User: What surface does this minibinder cover on its target, an antibiotic biosynthesis monooxygenase from an unclassified Pseudomonas?

Target: MLVSAINTVEIHATQGRSREVGERVTHMLDVLNSTTQCIAYTLTADNSHADHWIVSGYWPSFAQMQAHFSHPQLNGFMELVFSGAISRIHFNSFVIETAEEGLRRVA

Starting binder: SAYASVELYYDKDNKQYVIIASAAAGDVSFDSEQTFDTKEEAKDEAKHGIKDKFDEIYDKVLNN

Predicted structure:
Amino acid sequence: MLVSAINTVEIHATQGRSREVGERVTHMLDVLNSTTQCIAYTLTADNSHADHWIVSGYWPSFAQMQAHFSHPQLNGFMELVFSGAISRIHFNSFVIETAEEGLRRVA
Amino acid sequence: SAYASVELYYDKDNKQYVIIASAAAGDVSFDSEQTFDTKEEAKDEAKHGIKDKFDEIYDKVLNN
Repeated sequence: MLVSAINTVEIHATQGRSREVGERVTHMLDVLNSTTQCIAYTLTADNSHADHWIVSGYWPSFAQMQAHFSHPQLNGFMELVFSGAISRIHFNSFVIETAEEGLRRVA
Repeated sequence: SAYASVELYYDKDNKQYVIIASAAAGDVSFDSEQTFDTKEEAKDEAKHGIKDKFDEIYDKVLNN
């Protein structure tokens, strides 16, 4: 299993709503794991911060991860901030490997 | 390798929504901050979705 791209979502739940947010995010990840070509989506609690959740998505290619960013569930994360369930959200996208794709690298 | 990030939060001190975007690929980097005085303005920006935002900032670093 080769991971070529990773996306993360750092979620800061509003005080008193961490369990609710964790449950909602877990459901969203069940949908993402069943409807996408990701290797895995995982949810981790941040032991240093009771209100922090970390979502990690692992992908076999950058192109597949980029195409995934249109998935309605990801846009739903931003709506959680506007509803007040989450005070801050931080999306990160990393490309680790490009060699097997051979894309756009012409000498 | 390449990286991009988008952060969204409400700044209670300044009473505004903040979207911070950054990207880097090789020697090229891009950073931006957008502020919105109302929820409606921030939602209008956010409705472009995560893909559109990442595509925009990746384009700035990959097409240079």

Expert: It covers an exposed strand edge, around target Arg88 to Val95, and a neighbouring hydrophobic patch that includes Phe62, Phe69, Met78 and Phe82. The binder's first strand pairs with that edge, while its helices lie over the patch. Every structure and outcome here reflects a computational prediction, not a laboratory measurement.

User: Taking the starting binder as the reference, how does A21S affect the predicted favourability of binding?

Expert: It rises sharply, and this mutant becomes the reference. Neither alanine nor serine at this second-strand position touches the target steadily, and binder Ala46 loses contact with target Met78, so the contacts leave the gain unexplained.

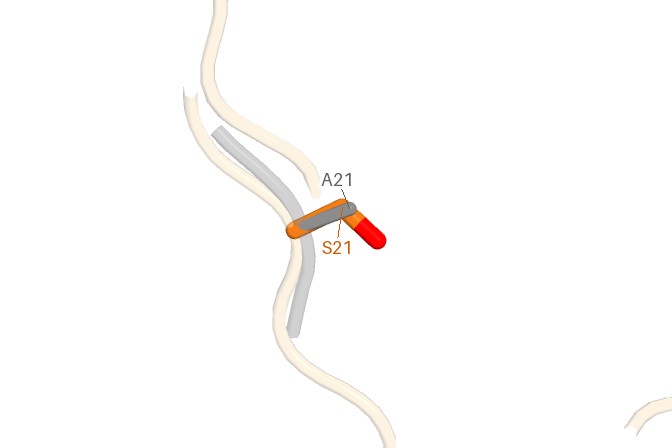
A21S, with no target residue near enough to draw; close-ups show old side chains in gray, new ones in orange and target residues in blue. Dashes in these pictures mark polar contacts in a single prediction; the text goes by what most predictions agree on, which may be fewer bonds.

User: Is A2I+L8E+I50L predicted to bind better, worse or the same?

Expert: Far worse, and the model cannot place it reliably. In the reference, binder Leu8 nestles among target Met78, Val81, Phe82 and Ile89. Burying a charged glutamate there is probably costly, though the swaps at Ala2 and Ile50 also alter hydrophobic contacts.

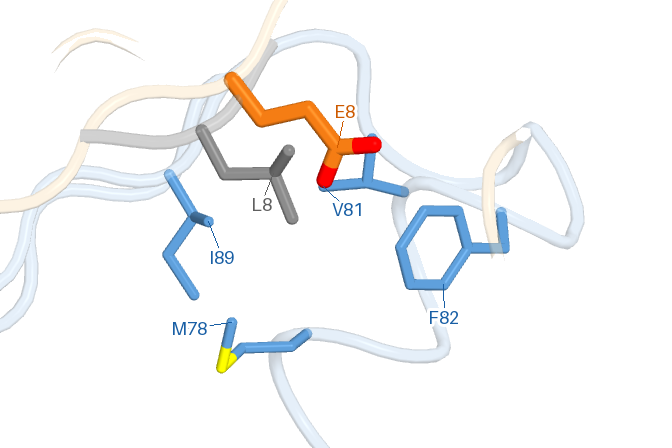
L8E overlaid on the reference's pose, beside target Met78, Val81, Phe82 and Ile89.

User: In a word or two, what is the predicted consequence of Y3G+S5G+L8H?

Expert: Steep decline, again without a dependable placement. The binder gives up the Tyr3 ring that meets target Asn92 and Phe94, and offers polar histidine to the hydrophobic site of Leu8. The glycines may also loosen the pairing strand.

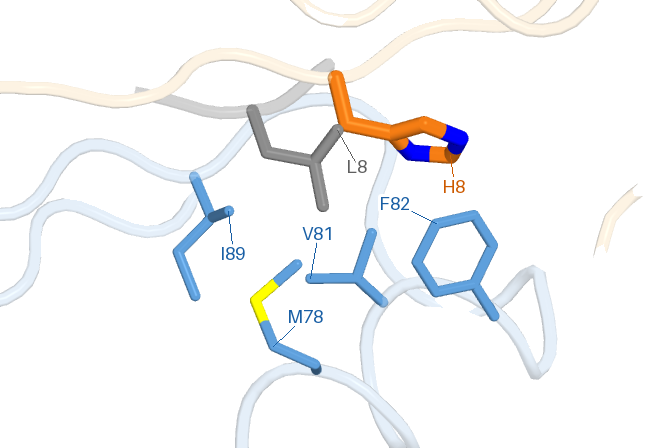
L8H beside target Met78, Val81, Phe82 and Ile89.

User: Does K39S+G49A strengthen or weaken the modelled complex?

Expert: It weakens it greatly. Binder Lys39, in the first helix, hydrogen-bonds to the backbone of target Phe82; serine still touches that residue but loses the bond. Alanine also replaces a loop glycine that grazes target Asn75, possibly straining the turn.

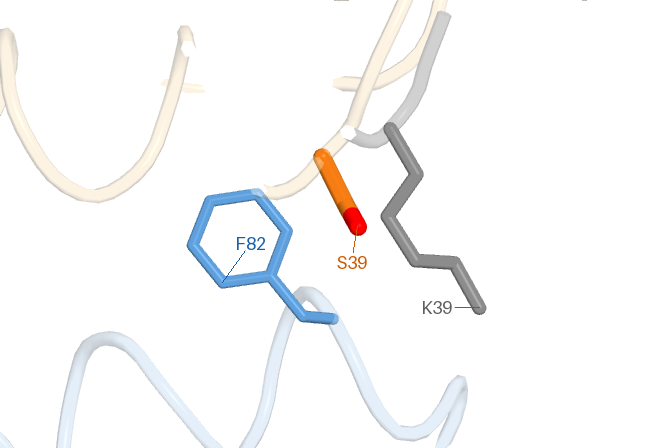
K39S beside target Phe82.

User: Can Y10H+A42R be regarded as beneficial for predicted binding?

Expert: No, it is detrimental. Histidine loses the backbone hydrogen bond between binder Tyr10 and target Ser87. Binder Ala42 rests against target Phe82, whereas arginine only brushes Val81, perhaps because it is too long for the space.

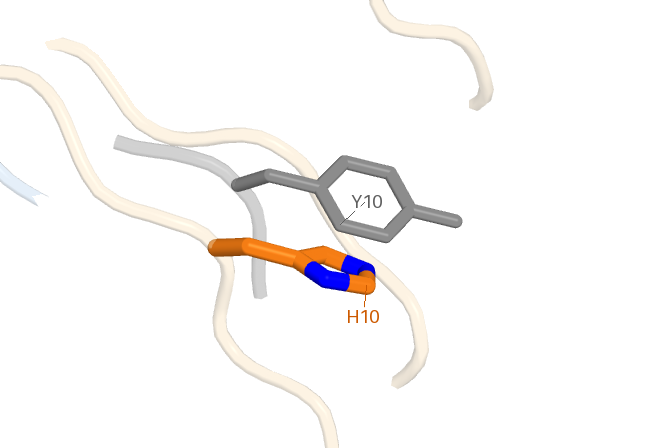
Y10H, with no target residue near enough to draw.

User: What does A2G+V6I do to the predicted favourability of binding?

Expert: It drops sharply. Both positions keep their backbone hydrogen bonds, to target Val95 and Phe91, but glycine lacks the methyl that binder Ala2 sets against Val95. That loss may matter, although this mutant cannot separate the swaps.

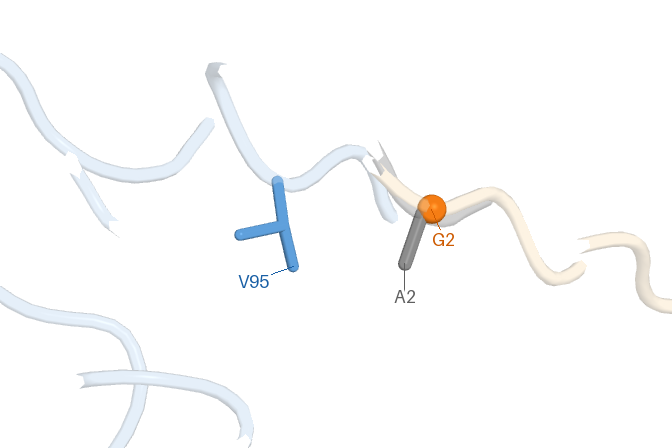
A2G beside target Val95.

User: Is A2L+A4G expected to be better, worse or the same?

Expert: Better, and it becomes the reference. Binder Leu2 keeps its hold on target Val95 and reaches Phe62 too, while Gly4 preserves the backbone bond to target Ser93. The extra hydrophobic coverage plausibly helps, but the gain belongs to the pair.

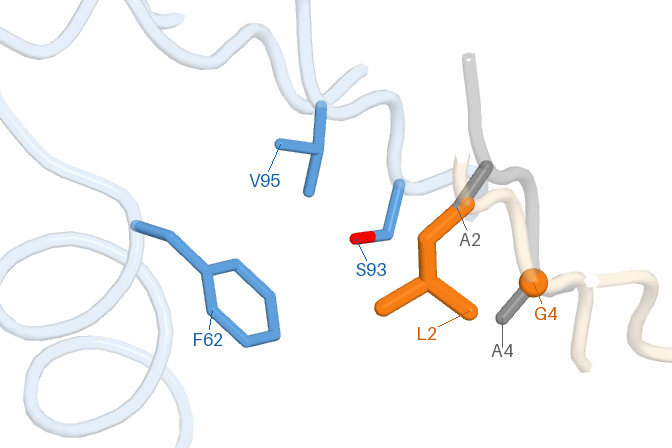
A2L+A4G with target Phe62, Ser93 and Val95.

User: Briefly, what is the predicted effect of A42K+Y58M?

Expert: Large decline. Lysine loses the contact that binder Ala42 makes with target Phe82. In the second helix, methionine still meets target Phe62 but lacks the hydroxyl with which Tyr58 bonds to target Ser93. Either loss could contribute.

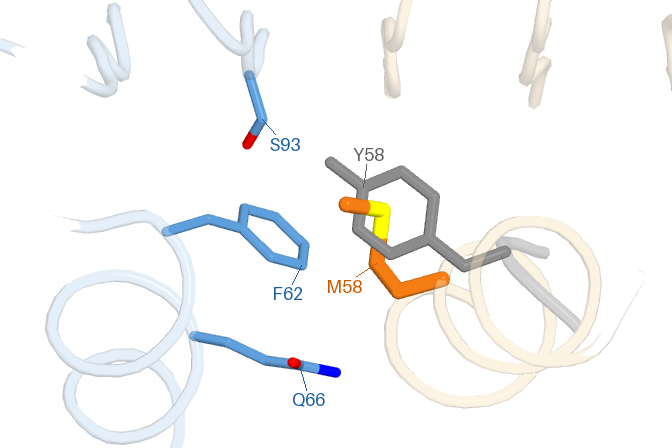
Y58M with target Phe62, Gln66 and Ser93.

User: Would Y17E+G49S strengthen or weaken the predicted complex?

Expert: It would weaken it considerably. Binder Tyr17, on the second strand, covers target Val81 and Phe82. Glutamate leaves them, and so does binder Leu8, suggesting that this hydrophobic cluster depends on the ring. Serine only skims target Phe69 and Asn75, and losing the loop glycine may add to the cost.

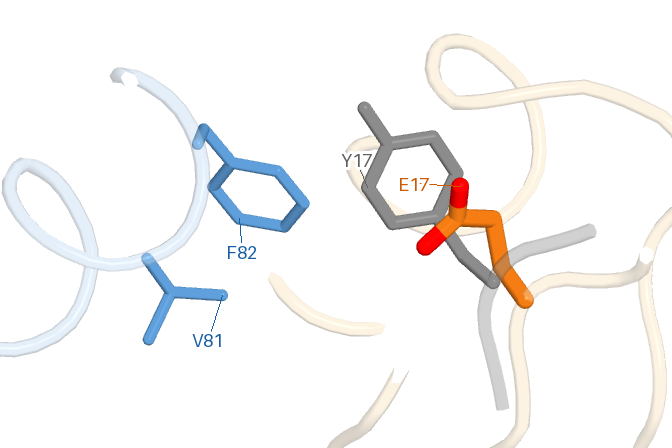
Y17E with target Val81 and Phe82.

User: Is Y58W beneficial in the predictions?

Expert: No, it is strongly detrimental. Tryptophan touches target Phe62 and adds Gln66, but loses the hydrogen bond to Ser93, as methionine does. Farther away, binder Tyr10 loses its bond to target Ser87. Tyrosine's size and hydroxyl seem to suit this site better than extra bulk.

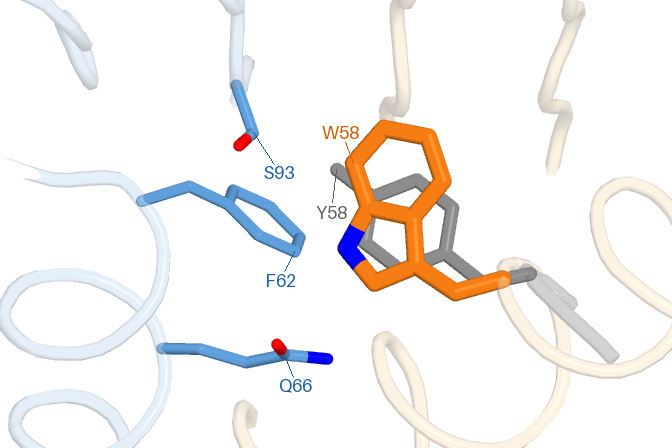
Y58W with target Phe62, Gln66 and Ser93.

User: How does predicted favourability respond to Y10I+K43G?

Expert: It falls a long way. Binder Ile10 keeps the backbone bond to target Ser87 and picks up Val81, which binder Tyr17 loses. Glycine removes most of the contact between Lys43 and target Phe82, and may destabilize the first helix.

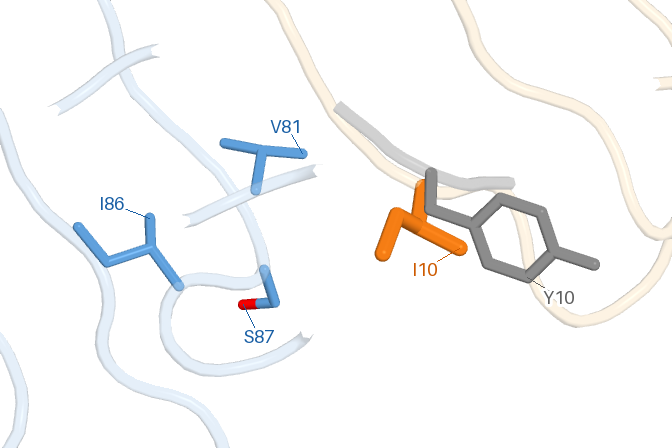
Y10I with target Val81, Ile86 and Ser87.

User: Does F30Y come out better, worse or the same?

Expert: About the same in predicted binding, so Phe30 stays. Neither ring on the binder's third strand has lasting contact with the target. A hydrogen bond from binder Asp55 to target Gln66 disappears without evident cost.

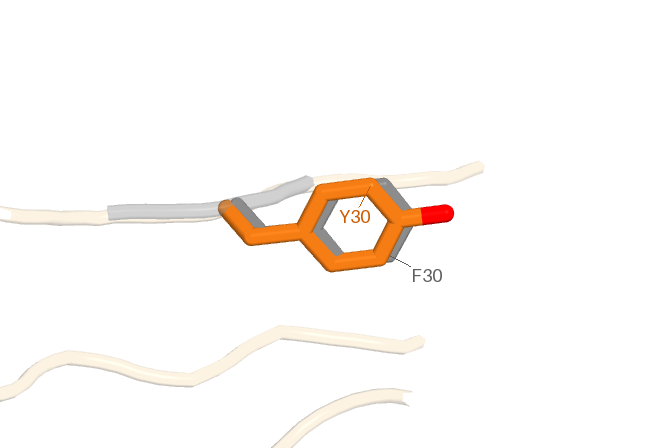
F30Y, with no target residue near enough to draw.

User: How would you sum up the prediction for L2K+Y9F+Y17F?

Expert: Major decline. Binder Lys2 still reaches target Phe62 and Val95, but brings charge to a hydrophobic spot. Phe9 keeps the contact with target Arg88, while Phe17 keeps target Phe82 and loses Val81. The charge is one suspect, and the missing tyrosine hydroxyls are another.

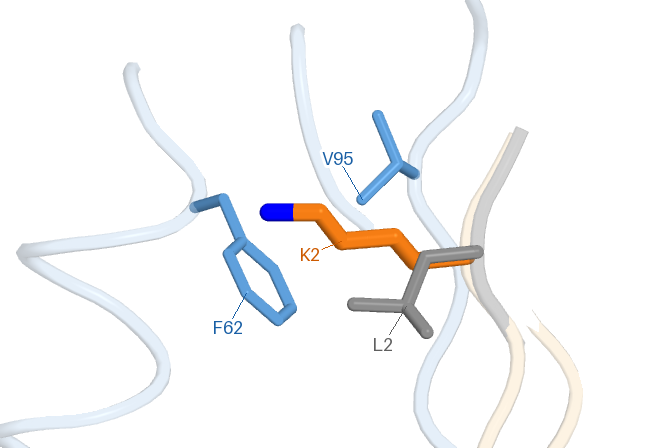
L2K with target Phe62 and Val95.

User: Does S5Y+E7Q+A42I make the modelled complex stronger or weaker?

Expert: Much weaker. Binder Ser5 trades its hydrogen bond to target His90 for ring contacts with His90 and Asn92. Gln7 replaces the salt bridge to target Arg88 with hydrogen bonding. Ile42 still touches target Phe82, but binder Tyr17 loses it and Val81, which may indicate crowding.

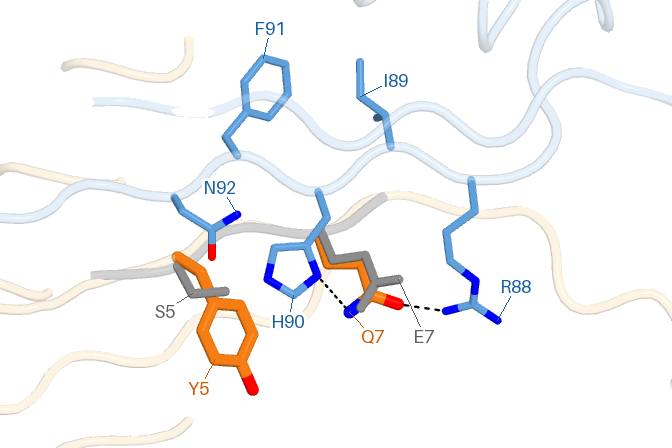
E7Q+S5Y with target Arg88, Ile89, His90, Phe91 and Asn92.

User: Can V6I+A46V+H48G be considered beneficial?

Expert: Yes, it is predicted to improve binding, and it becomes the reference. Binder Val46 reaches target Met78 as well as Phe82, plausibly filling a hydrophobic gap. Ile6 keeps the backbone bond to target Phe91, and loop position 48 has no steady contact either way. No swap can take sole credit, but V6I is evidently tolerated here, which casts more suspicion on the glycine in A2G+V6I.

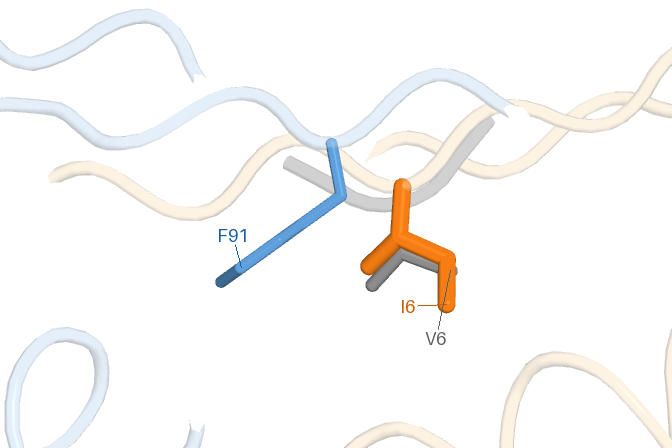
V6I beside target Phe91.

User: How is predicted favourability affected by E7V?

Expert: It is essentially unaffected, and Glu7 stays. Valine still lies against target Arg88 and His90 but forms no salt bridge. That bridge appears dispensable, so its loss is an unlikely explanation for S5Y+E7Q+A42I.

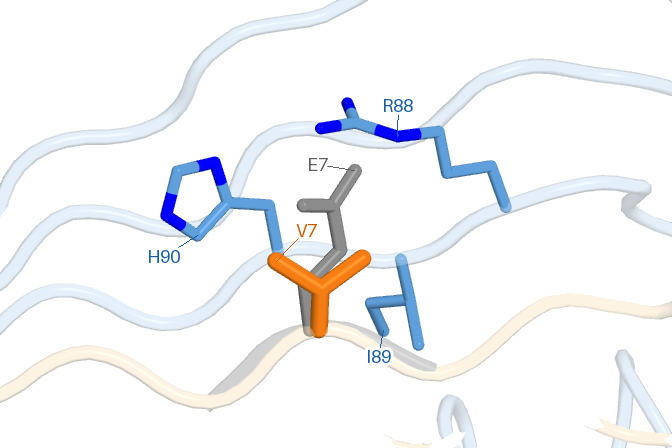
E7V with target Arg88, Ile89 and His90.

User: Is L8M+F54M predicted to be better, worse or the same?

Expert: About the same, so the reference stands. Binder Met8 keeps target Met78, Val81 and Phe82 and adds Ile89, while Met54 meets target Phe69, Phe91 and Ser93 as phenylalanine does. Both sites seem to accept another hydrophobic side chain of similar size. Binder Tyr10 loses its bond to target Ser87 here too, so that loss need not mean a decline.

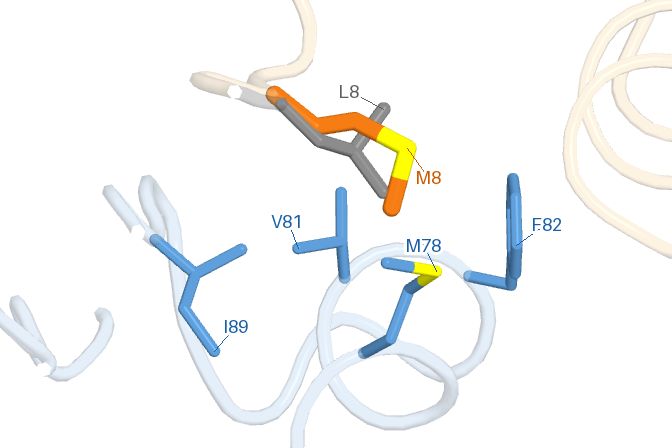
L8M with target Met78, Val81, Phe82 and Ile89.

User: In short, what is the predicted consequence of S1Y+S5F+K51D?

Expert: Marked decline. Binder Tyr1 only grazes target Val95. Phe5, like tyrosine before it, gives up the serine's hydrogen bond to target His90 for ring contacts. Asp51 stays against target Phe69 and Ser70 with its charge reversed, while binder Ile50 loses Phe69. The blame cannot be divided.

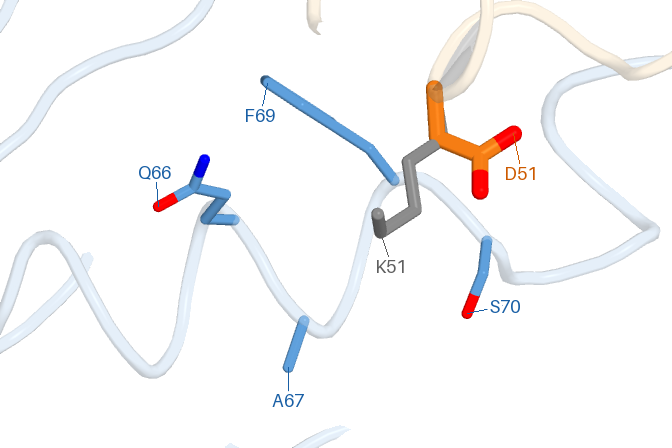
K51D with target Gln66, Ala67, Phe69 and Ser70.

User: Does K51Y strengthen or weaken the predicted complex?

Expert: It weakens it greatly. Tyrosine touches target Phe69 and Ser70 just as lysine does, yet binder Ile50 loses target Leu74, Tyr17 loses Val81 and Tyr10 loses its bond to Ser87. Lysine's flexibility or positive charge may help seat the binder, which would also fit the aspartate mutant, but local contacts do not settle it.

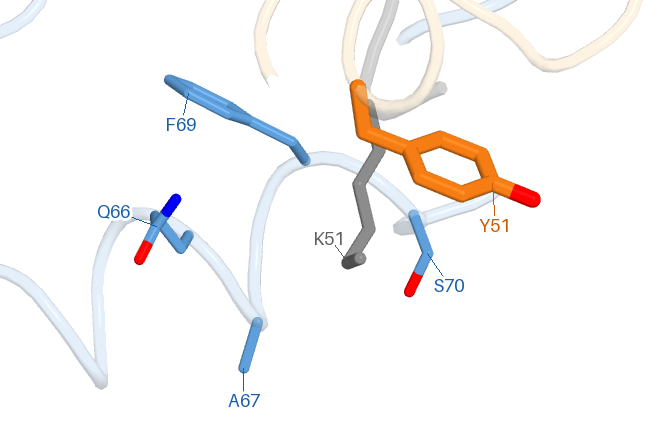
K51Y with target Gln66, Ala67, Phe69 and Ser70.

User: Which design is best overall?

Expert: The one carrying A2L+A4G+V6I+A21S+A46V+H48G. It is predicted to bind far better than the starting binder, with a confidently modelled interface.

Its sequence: SLYGSIELYYDKDNKQYVIISSAAAGDVSFDSEQTFDTKEEAKDEVKGGIKDKFDEIYDKVLNN

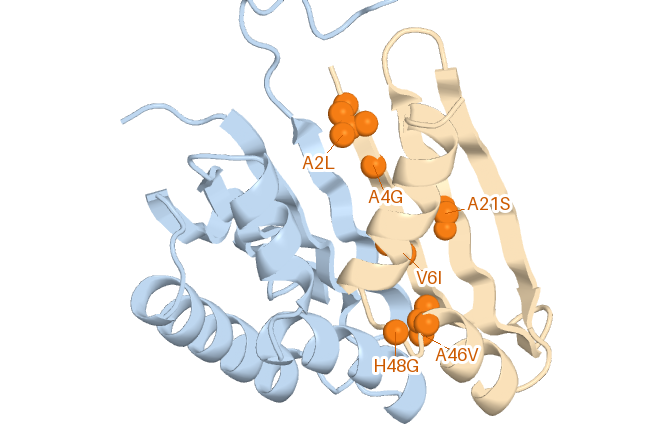
The whole final complex, with the target pale blue, the binder pale orange and the side chains that differ from the start as orange spheres.

User: What does this target want from a binder?

Expert: The predictions favor a strand whose even positions, from 2 to 10, pair backbone to backbone with the target's edge from Val95 to Ser87. Beside it, they favor hydrophobic cover: binder Leu2 at target Phe62 and Val95, leucine or methionine at 8 with Tyr17 over target Val81 and Phe82, Val46 at target Met78, and Ile50 with phenylalanine or methionine at 54 against target Phe69 and Phe91.

The best design also keeps a small Ala42 and long Lys39 and Lys43 around target Phe82, Ser5 bonded to target His90, and glycine in the loop at 49. Many of these preferences come from combined swaps and remain tentative. Single swaps speak more directly for binder Tyr58, Lys51 and, for unclear reasons, Ser21, while position 7 does not need its salt bridge.

The predictions argue against charged or polar side chains in the hydrophobic patch, extra bulk at binder positions 5, 42 and 58, and a ring at 51, even when the swap appears to add contacts.